Researcher: The target is a DUF2500 domain-containing protein from Bacillales: MRSWIANNASPLIKASSKAVTKRTEVWGGSGESSAHTSYYVTFEFEDGGRLELQVRDQDFGLIVEGDRGELLYQGTRFKSFDRVKQTEQLNF

The starting binder is an antibody Fv: VH: DVQLVESGGGLVQPGGSRKLSCAASGFSVSRGTMHWVRQAPEKGLEWVAYIRNLIPKIYYADTVKGRFTISRDNPKNTLFLQMTSLRSEDTAMYYCAREYVSPGYRPEYKMVWGAGTTVTVSS VL: DIQLTQSPASLAVSLGQRVTISCRASESLTSNGYSYLQWYQQKPGQPPKLLIYAASNLASGVPARFSGSGSGTDFSLNIHPVEEDDIAMYFCQQDASDRYTFGGGTKLEIK

Predicted starting complex, target first:
Amino acid sequence: MRSWIANNASPLIKASSKAVTKRTEVWGGSGESSAHTSYYVTFEFEDGGRLELQVRDQDFGLIVEGDRGELLYQGTRFKSFDRVKQTEQLNF
Amino acid sequence: DVQLVESGGGLVQPGGSRKLSCAASGFSVSRGTMHWVRQAPEKGLEWVAYIRNLIPKIYYADTVKGRFTISRDNPKNTLFLQMTSLRSEDTAMYYCAREYVSPGYRPEYKMVWGAGTTVTVSS
Amino acid sequence: DIQLTQSPASLAVSLGQRVTISCRASESLTSNGYSYLQWYQQKPGQPPKLLIYAASNLASGVPARFSGSGSGTDFSLNIHPVEEDDIAMYFCQQDASDRYTFGGGTKLEIK
Repeated sequence: MRSWIANNASPLIKASSKAVTKRTEVWGGSGESSAHTSYYVTFEFEDGGRLELQVRDQDFGLIVEGDRGELLYQGTRFKSFDRVKQTEQLNF
Repeated sequence: DVQLVESGGGLVQPGGSRKLSCAASGFSVSRGTMHWVRQAPEKGLEWVAYIRNLIPKIYYADTVKGRFTISRDNPKNTLFLQMTSLRSEDTAMYYCAREYVSPGYRPEYKMVWGAGTTVTVSS
Repeated sequence: DIQLTQSPASLAVSLGQRVTISCRASESLTSNGYSYLQWYQQKPGQPPKLLIYAASNLASGVPARFSGSGSGTDFSLNIHPVEEDDIAMYFCQQDASDRYTFGGGTKLEIK
């Protein structure tokens, strides 16, 4: 409830970023059927600042360390990472 | 404190060339996105060019593509706009601007502008 | 390029009244819940100043009497109550494409 309220009060931010590290955390459960995995990506921004966000498993699978793109997030809530395709990067 | 100071404007004949400078302080021009925006006398704003560093991309408006070049000198912390084949329609106040996000839990989108420098293209 | 059409082109209001300035885009500026639309104020002889980003977020140091709303192709800047310091040009601007564009501007006067 507190993080949900703080996130809803935060601005929705679009920022150029790079995915720099990925990690998982296995938690919870008892017995064979109850373990959960949380997925995290750390993003670096144009000013050199970094932010770790929990992401969905489907986003985690599509983000590769070194990927650059537009990050959309609100407080601690990841929304999307729109990766820049290789053809768009070749102009540099 | 982010500060941007443009220079290099003045009177130039049609077909001529001019190089504008934007001296930056309080941040590195190699971090963030740097812009040139112009405003003709008593007219609206027109986006001219930008250079984006992290997702490296240089972009130009169609009205200046092929004639203007945006660049930077990181040791001097200075942004440039090299203008060639100048036309009367290029007469404007030219602004330098920095676009960036302060990240983290209290993020803010920012656009900081210089005071501008005037280019007048007249025969 | 994405065309931004502002209305009205100019208006004059009394102090304390409400002003609404419209910005209509030639295509949607909203993707994944984010609206790629900013509002700027420009006083005579000064550079533009950011008021609102992402359609509705108030920039730092901007008075709360400014607000923004809208999504898709239709956006509004609201000023209430209008003060004498608000005499200026107002521009919307989009960053939904690599080709940033501005609206034509709206001149606000106090009668």

Where do they meet?

Modeller: All structures and effects here are a structural model's predictions, unverified by measurement. HC and LC mark the binder's heavy and light chains, each numbered sequentially. The first HC loop meets target Glu46 and Asp47, the second lies around target Ser16 and Phe92, and the third covers target Ile13, Ala15 and Phe45. The LC sits along target Pro11 to Lys14. Each candidate is compared with the parent, the best design so far.

Researcher: Take HC arginine 31 to lysine and HC serine 102 to isoleucine. The arginine hydrogen-bonds to target Asp47's backbone; the serine has no lasting contact. Would binding stay the same?

Modeller: No, it is predicted to increase, making this the parent. HC Lys31 grazes target Glu46 and HC Ile102 finds no partner, but HC Tyr105 gains a hydrogen bond to target Glu52's backbone. The loops may settle better, though neither swap is isolated.

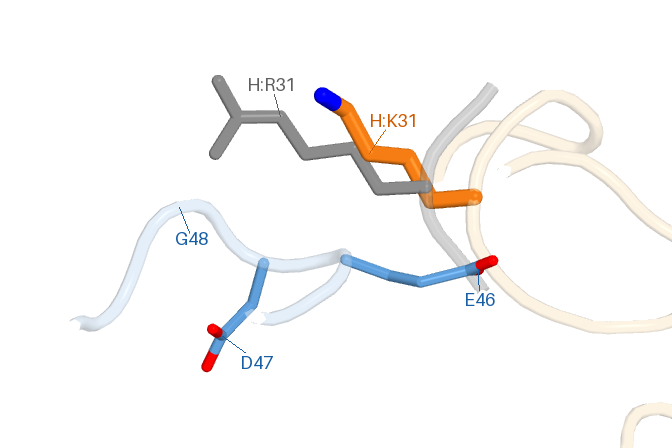
HC arginine 31 to lysine near target Glu46 and Asp47, with the old side chain gray, the new orange and the target blue. These views use one predicted model apiece and draw its polar contacts as dashes; the text goes by what most predictions agree on, which may be fewer bonds.

Researcher: Do HC glycine 32 to asparagine, HC glutamate 108 to isoleucine and LC aspartate 95 to tyrosine tighten or loosen the complex? The glycine's backbone bonds to target Glu46, the glutamate brushes target Ile13, and the aspartate salt-bridges target Lys14.

Modeller: They loosen the modelled complex greatly, leaving no reliable pose. Crowding at the glycine or losing the charge pair could contribute.

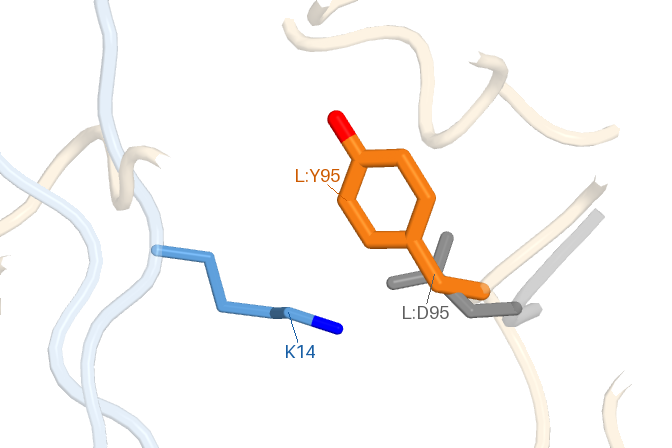
LC aspartate 95 to tyrosine beside target Lys14, laid onto the parent's pose.

Researcher: How would binding shift with HC asparagine 53 to serine, isoleucine 55 to leucine and tyrosine 105 to phenylalanine? The asparagine has no steady partner, the isoleucine contacts target Ser16 and Val84, and the tyrosine bonds to target Glu52.

Modeller: It would probably not shift, so the parent stays. HC Ser53 grazes target Glu46, and HC Leu55 meets target Arg68 and Val84. Lacking the hydroxyl, HC Phe105 loses that bond but reaches target Ala6 and Asn7, perhaps compensating.

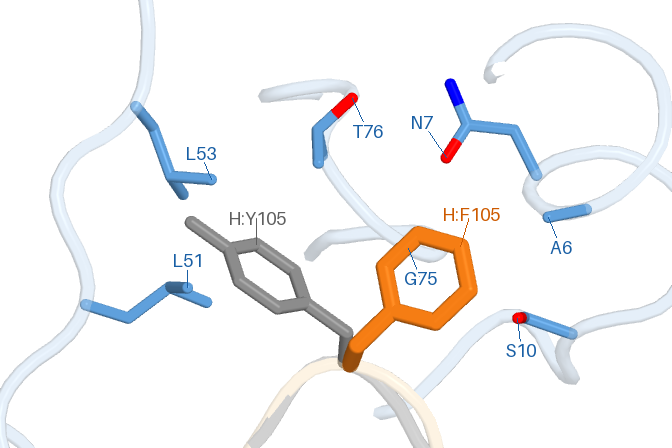
HC tyrosine 105 to phenylalanine among target Ala6, Asn7, Gly75 and Thr76.

Researcher: Are HC lysine 31 to arginine, HC methionine 111 to glutamate and LC asparagine 32 to aspartate beneficial, detrimental or neutral? The lysine skims target Glu46, the asparagine target Leu72 and Ser80; the methionine has no regular contact.

Modeller: Strongly detrimental in the prediction, with no dependable pose. Those faint contacts don't explain it; a charge replacing methionine might disturb the loop's base.

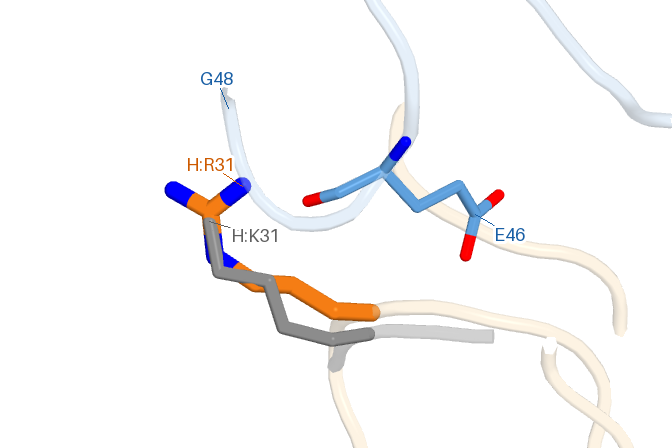
HC lysine 31 to arginine near target Glu46 and Gly48, on the parent's pose.

Researcher: Assess whether HC asparagine 53 to leucine, HC glutamate 108 to arginine and LC tyrosine 34 to leucine damage binding. The first two hardly engage, while the tyrosine rests against target Leu12, Ile13, Lys14 and Leu72.

Modeller: They do; predicted binding suffers badly, and placement is uncertain. Leucine may cover that largely nonpolar patch less well than a ring, though the charge reversal could also matter.

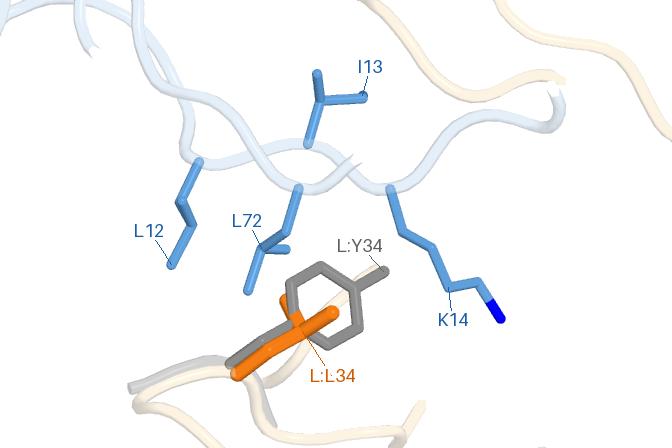
LC tyrosine 34 to leucine by target Leu12, Lys14 and Leu72, on the parent's pose.

Researcher: With only HC valine 101 to alanine and LC aspartate 95 to serine, would binding hold steady? The valine contacts target Ile13 and Ala15; the aspartate pairs with target Lys14.

Modeller: No, it is expected to fall sharply, with no clear pose. Both side chains shrink, plausibly sacrificing nonpolar contact and charge pairing together.

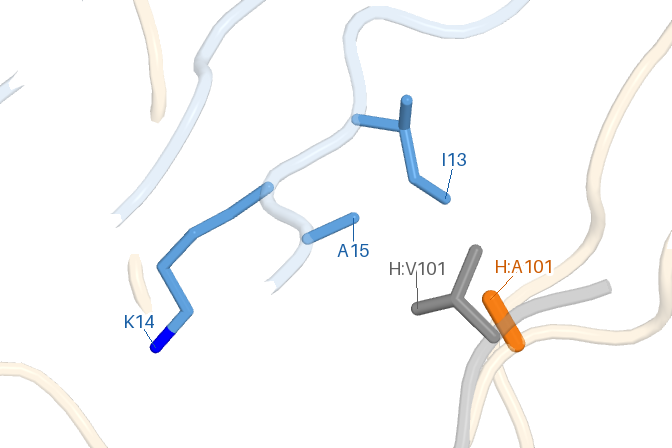
HC valine 101 to alanine by target Ile13 and Ala15, on the parent's pose.

Researcher: Do HC isoleucine 55 to arginine, HC proline 107 to arginine and LC tyrosine 34 to serine tighten or loosen things? The old residues lie against target Val84, Pro11 and Leu72 respectively, among others.

Modeller: The computed complex is far looser, its contacts unreadable. Long charged side chains and a small polar one probably suit these greasy surfaces poorly.

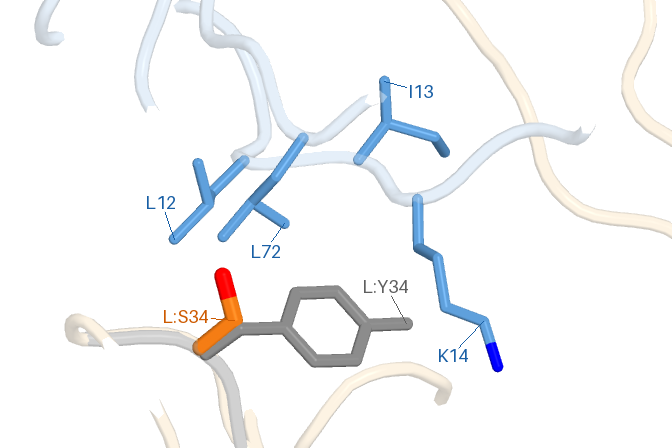
LC tyrosine 34 to serine by target Leu12 and Leu72, on the parent's pose.

Researcher: How would binding respond to HC leucine 54 to isoleucine, HC arginine 106 to glutamine and LC asparagine 32 to aspartate? The leucine lies on target Ser16, Ser17 and Glu46; the others have little or no contact.

Modeller: It would probably strengthen, and this candidate becomes the parent. HC Ile54 adds packing against target Phe45 and Arg68, HC Gln106 hydrogen-bonds to target Ser10, and LC Asp32 stays peripheral. Isoleucine's earlier branch and glutamine's amide may both help, even though LC Asp95 loses its salt bridge.

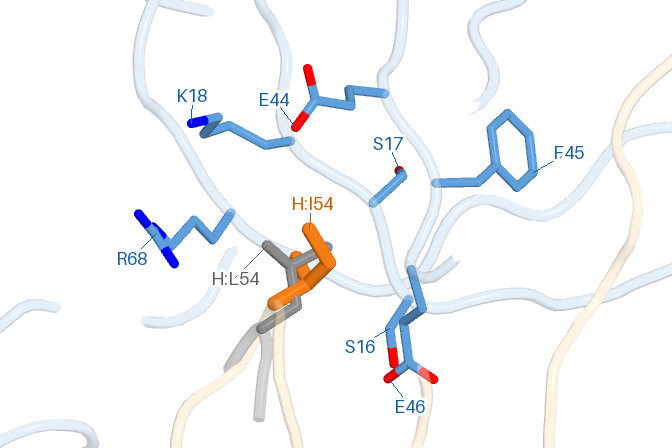
HC leucine 54 to isoleucine among target Ser16, Phe45 and Arg68.

Researcher: Choose a label for HC isoleucine 54 to leucine, glutamine 106 to leucine and proline 107 to glycine. The first two make those new contacts; the proline touches target Pro11, Ile13 and Tyr73.

Modeller: Detrimental, as modelled. HC Leu54 loses target Phe45, HC Leu106 loses the bond to target Ser10, and glycine scarcely reaches the proline's partners. These losses may add up.

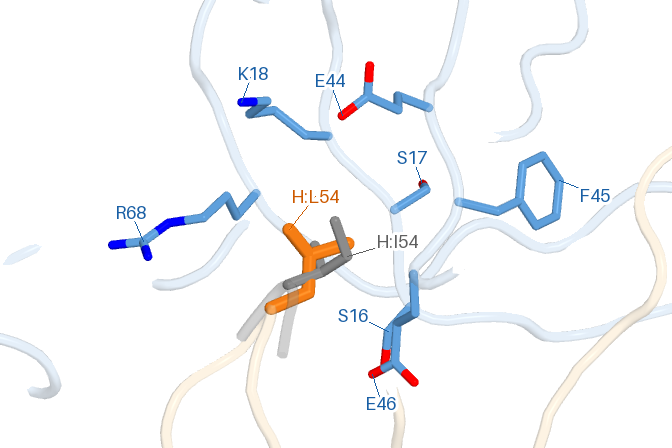
HC isoleucine 54 to leucine among target Ser17, Lys18 and Phe45.

Researcher: Do HC lysine 31 to arginine, HC valine 101 to threonine and LC tyrosine 100 to arginine damage binding? The lysine now touches target Asp47, the valine target Ile13, Ala15 and Phe45, and the tyrosine nothing consistently.

Modeller: They don't; predicted binding is stable, and the parent stays. HC Arg31 keeps target Asp47, and LC Arg100 remains unengaged. HC Thr101 loses only target Ile13, probably because it resembles valine in shape.

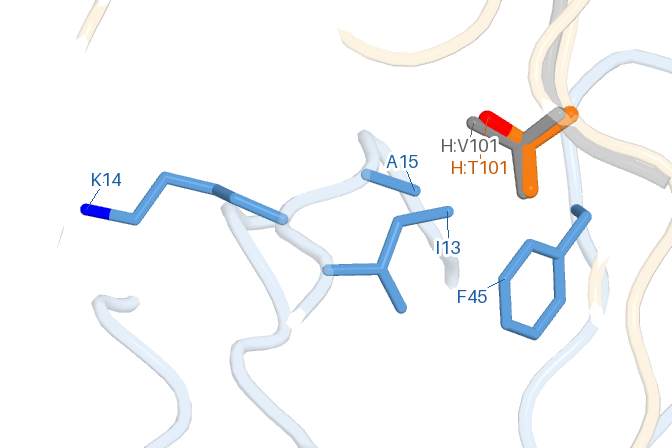
HC valine 101 to threonine beside target Ile13, Ala15 and Phe45.

Researcher: Would binding be unchanged by HC isoleucine 55 to asparagine, isoleucine 58 to tyrosine and proline 103 to leucine? Their target partners include Val84, Phe92 and Phe45 respectively.

Modeller: No, computed binding drops steeply, without a trustworthy pose. Added polarity or bulk could spoil these nonpolar contacts, but the swaps cannot be separated.

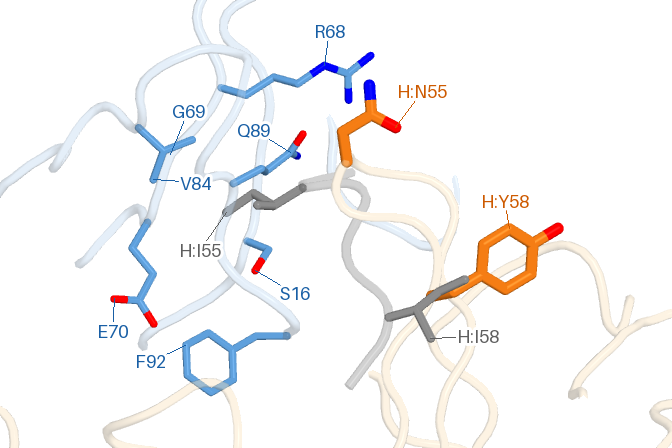
HC isoleucine 55 to asparagine and isoleucine 58 to tyrosine near target Val84 and Phe92.

Researcher: Do HC valine 101 to threonine and isoleucine 102 to lysine tighten or loosen the complex? The valine covers target Ile13, Ala15 and Phe45; the isoleucine grazes target Asp47.

Modeller: They loosen it greatly in the model. HC Thr101 keeps only target Ala15, HC Lys102 forms no salt bridge, and HC Asn53 and Tyr105 lose hydrogen bonds. Since threonine is tolerated earlier, the lysine or the combination may unsettle the loop.

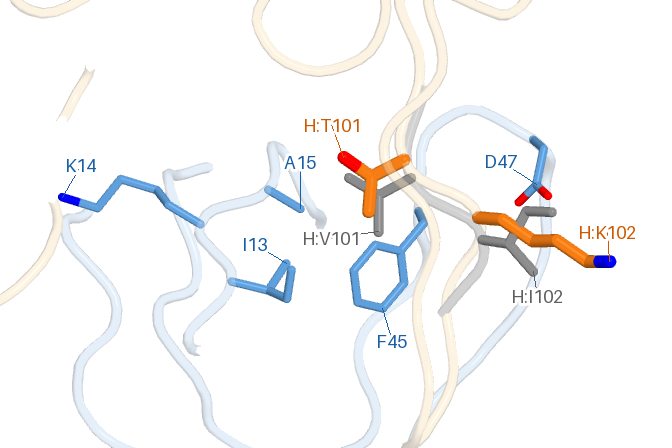
HC valine 101 to threonine and isoleucine 102 to lysine near target Ala15 and Asp47.

Researcher: How would binding shift with HC glutamate 99 to serine, valine 101 to threonine and proline 107 to glycine? The glutamate brushes target Glu46, while the valine and proline both contact target Ile13.

Modeller: It would probably strengthen, giving a new parent. HC Ser99 still brushes target Glu46, HC Thr101 holds target Ala15 and Phe45, and HC Gly107 makes only faint contact. HC Tyr100 gains target Asp47 and HC Pro103 gains target Arg50, although some hydrogen bonds disappear. The threonine and glycine also occur in poorer candidates, so relieving repulsion between glutamates is a plausible, unproven cause.

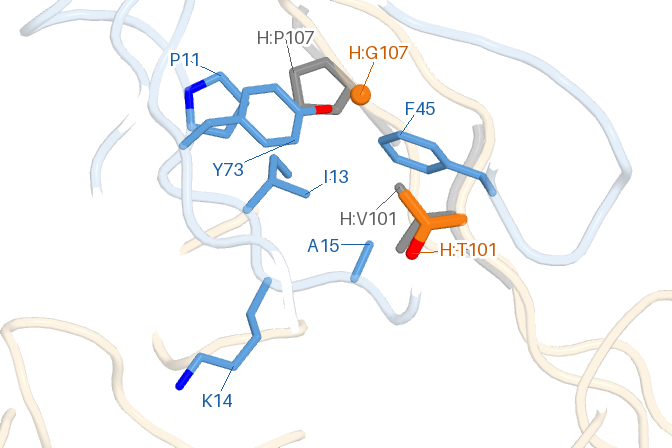
HC valine 101 to threonine and proline 107 to glycine near target Pro11, Ile13 and Phe45.

Researcher: Which label fits HC lysine 31 to arginine, tyrosine 100 to alanine and tyrosine 109 to leucine? The first two lean on target Asp47; the third has no lasting contact.

Modeller: Severely detrimental, by prediction, with no settled pose. Removing aromatic rings might deprive the loop of internal support.

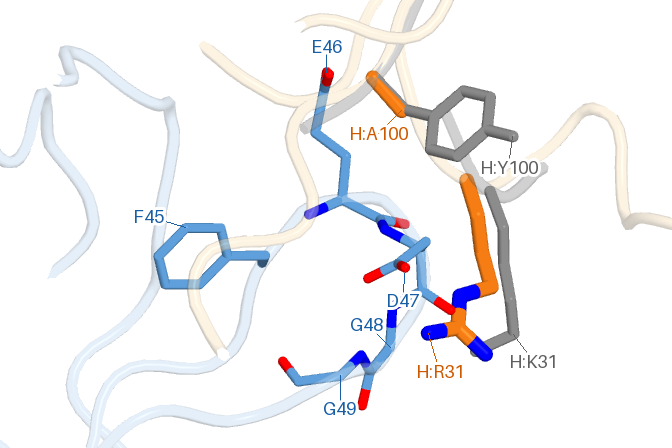
HC lysine 31 to arginine and tyrosine 100 to alanine near target Asp47, on the parent's pose.

Researcher: Is binding damaged by HC lysine 31 to arginine, HC lysine 110 to arginine and LC glycine 33 to aspartate? The first touches target Asp47, the second is unengaged, and the glycine skims target Leu12.

Modeller: It isn't; modelled binding is stable, and the parent stays. Contacts are unchanged, perhaps because both HC swaps preserve charge and the aspartate sits at the rim.

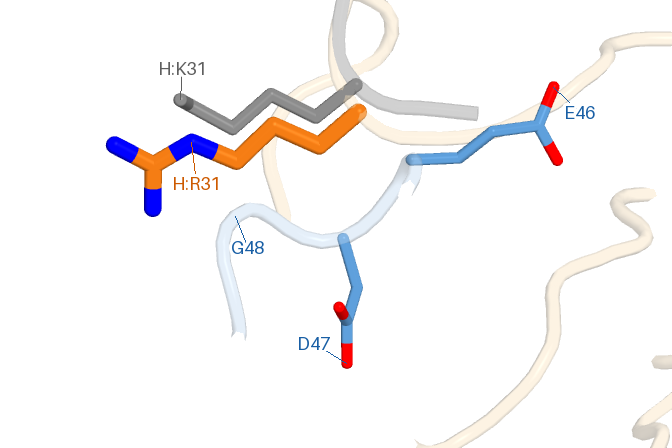
HC lysine 31 to arginine beside target Glu46 and Asp47.

Researcher: Would binding stay level with HC lysine 31 to arginine, HC tyrosine 100 to alanine and LC tyrosine 100 to arginine? Both HC residues contact target Asp47; the LC tyrosine lacks a partner.

Modeller: Yes, it is predicted to stay about level, so nothing carries forward. HC Ala100 only grazes target Glu46 and Asp47, while HC Tyr105 regains its bond to target Glu52. This casts suspicion on HC tyrosine 109 to leucine in the earlier collapse.

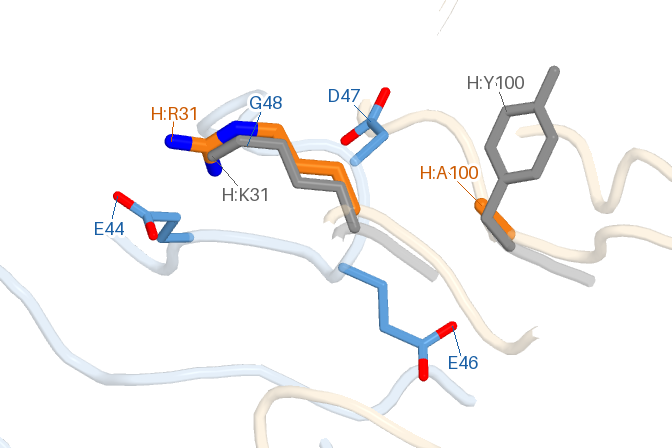
HC lysine 31 to arginine and tyrosine 100 to alanine beside target Glu46 and Asp47.

Researcher: Do just HC lysine 31 to arginine, at target Asp47, and the unengaged LC tyrosine 100 to arginine tighten or loosen the complex?

Modeller: Neither; the modelled complex is essentially unchanged, as are those contacts. Comparison with the previous candidate suggests HC Tyr100's ring adds little.

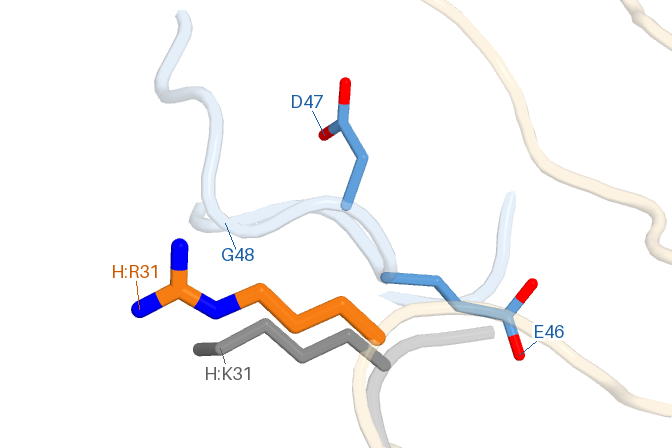
HC lysine 31 to arginine near target Asp47 and Gly48.

Researcher: How would binding move with HC lysine 31 to arginine and LC glycine 33 to aspartate? The lysine meets target Asp47; the glycine brushes target Leu12.

Modeller: It would probably not move. Both contacts persist, suggesting these positions accept either residue.

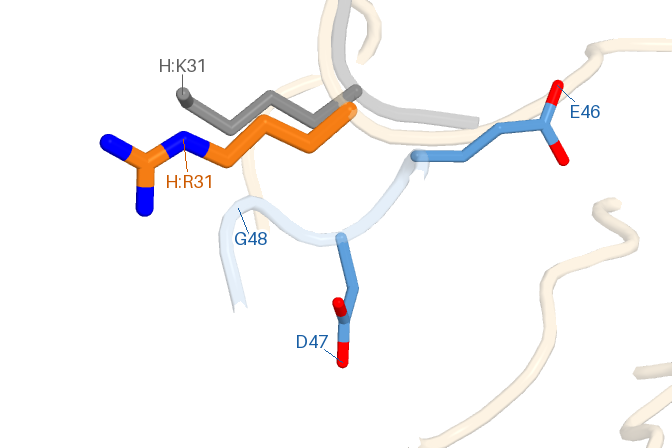
HC lysine 31 to arginine alongside target Glu46, Asp47 and Gly48.

Researcher: Which design is best overall?

Modeller: The current parent, predicted to bind far better than the start. It carries HC Lys31, Ile54, Ser99, Thr101, Ile102, Gln106 and Gly107, plus LC Asp32: VH: DVQLVESGGGLVQPGGSRKLSCAASGFSVSKGTMHWVRQAPEKGLEWVAYIRNIIPKIYYADTVKGRFTISRDNPKNTLFLQMTSLRSEDTAMYYCARSYTIPGYQGEYKMVWGAGTTVTVSS VL: DIQLTQSPASLAVSLGQRVTISCRASESLTSDGYSYLQWYQQKPGQPPKLLIYAASNLASGVPARFSGSGSGTDFSLNIHPVEEDDIAMYFCQQDASDRYTFGGGTKLEIK

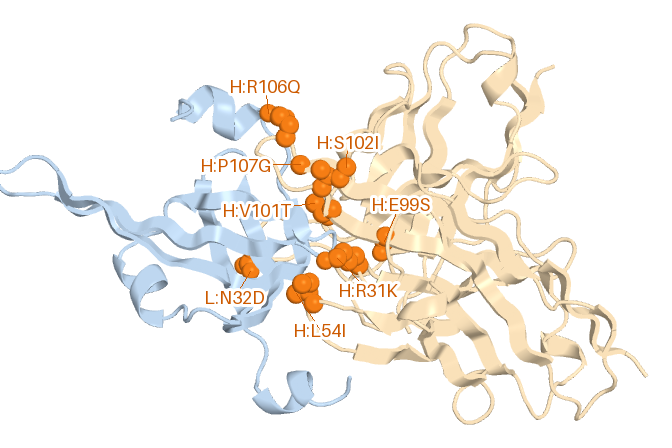
The whole final complex, target pale blue and binder pale orange, with side chains that differ from the start as orange spheres.

Researcher: What does this target want from a binder?

Modeller: The predictions favor branched nonpolar residues at HC 54, 55 and 58, against target Phe45, Val84 and Phe92 respectively. They favor valine or threonine at HC 101 and proline at HC 103 around target Phe45, and aromatic rings at HC 105 and LC 34, by target Thr76 and Leu72. Glutamine at HC 106 supplies a hydrogen bond to target Ser10, and a small neutral HC 99 appears to suit target Glu46.

They disfavor polar replacements at HC 55, lysine at HC 102, shrinking LC Tyr34, and possibly disturbing HC Gly32, Glu108, Tyr109, Met111 or LC Asp95. Because the swaps come in groups, these preferences remain inferences.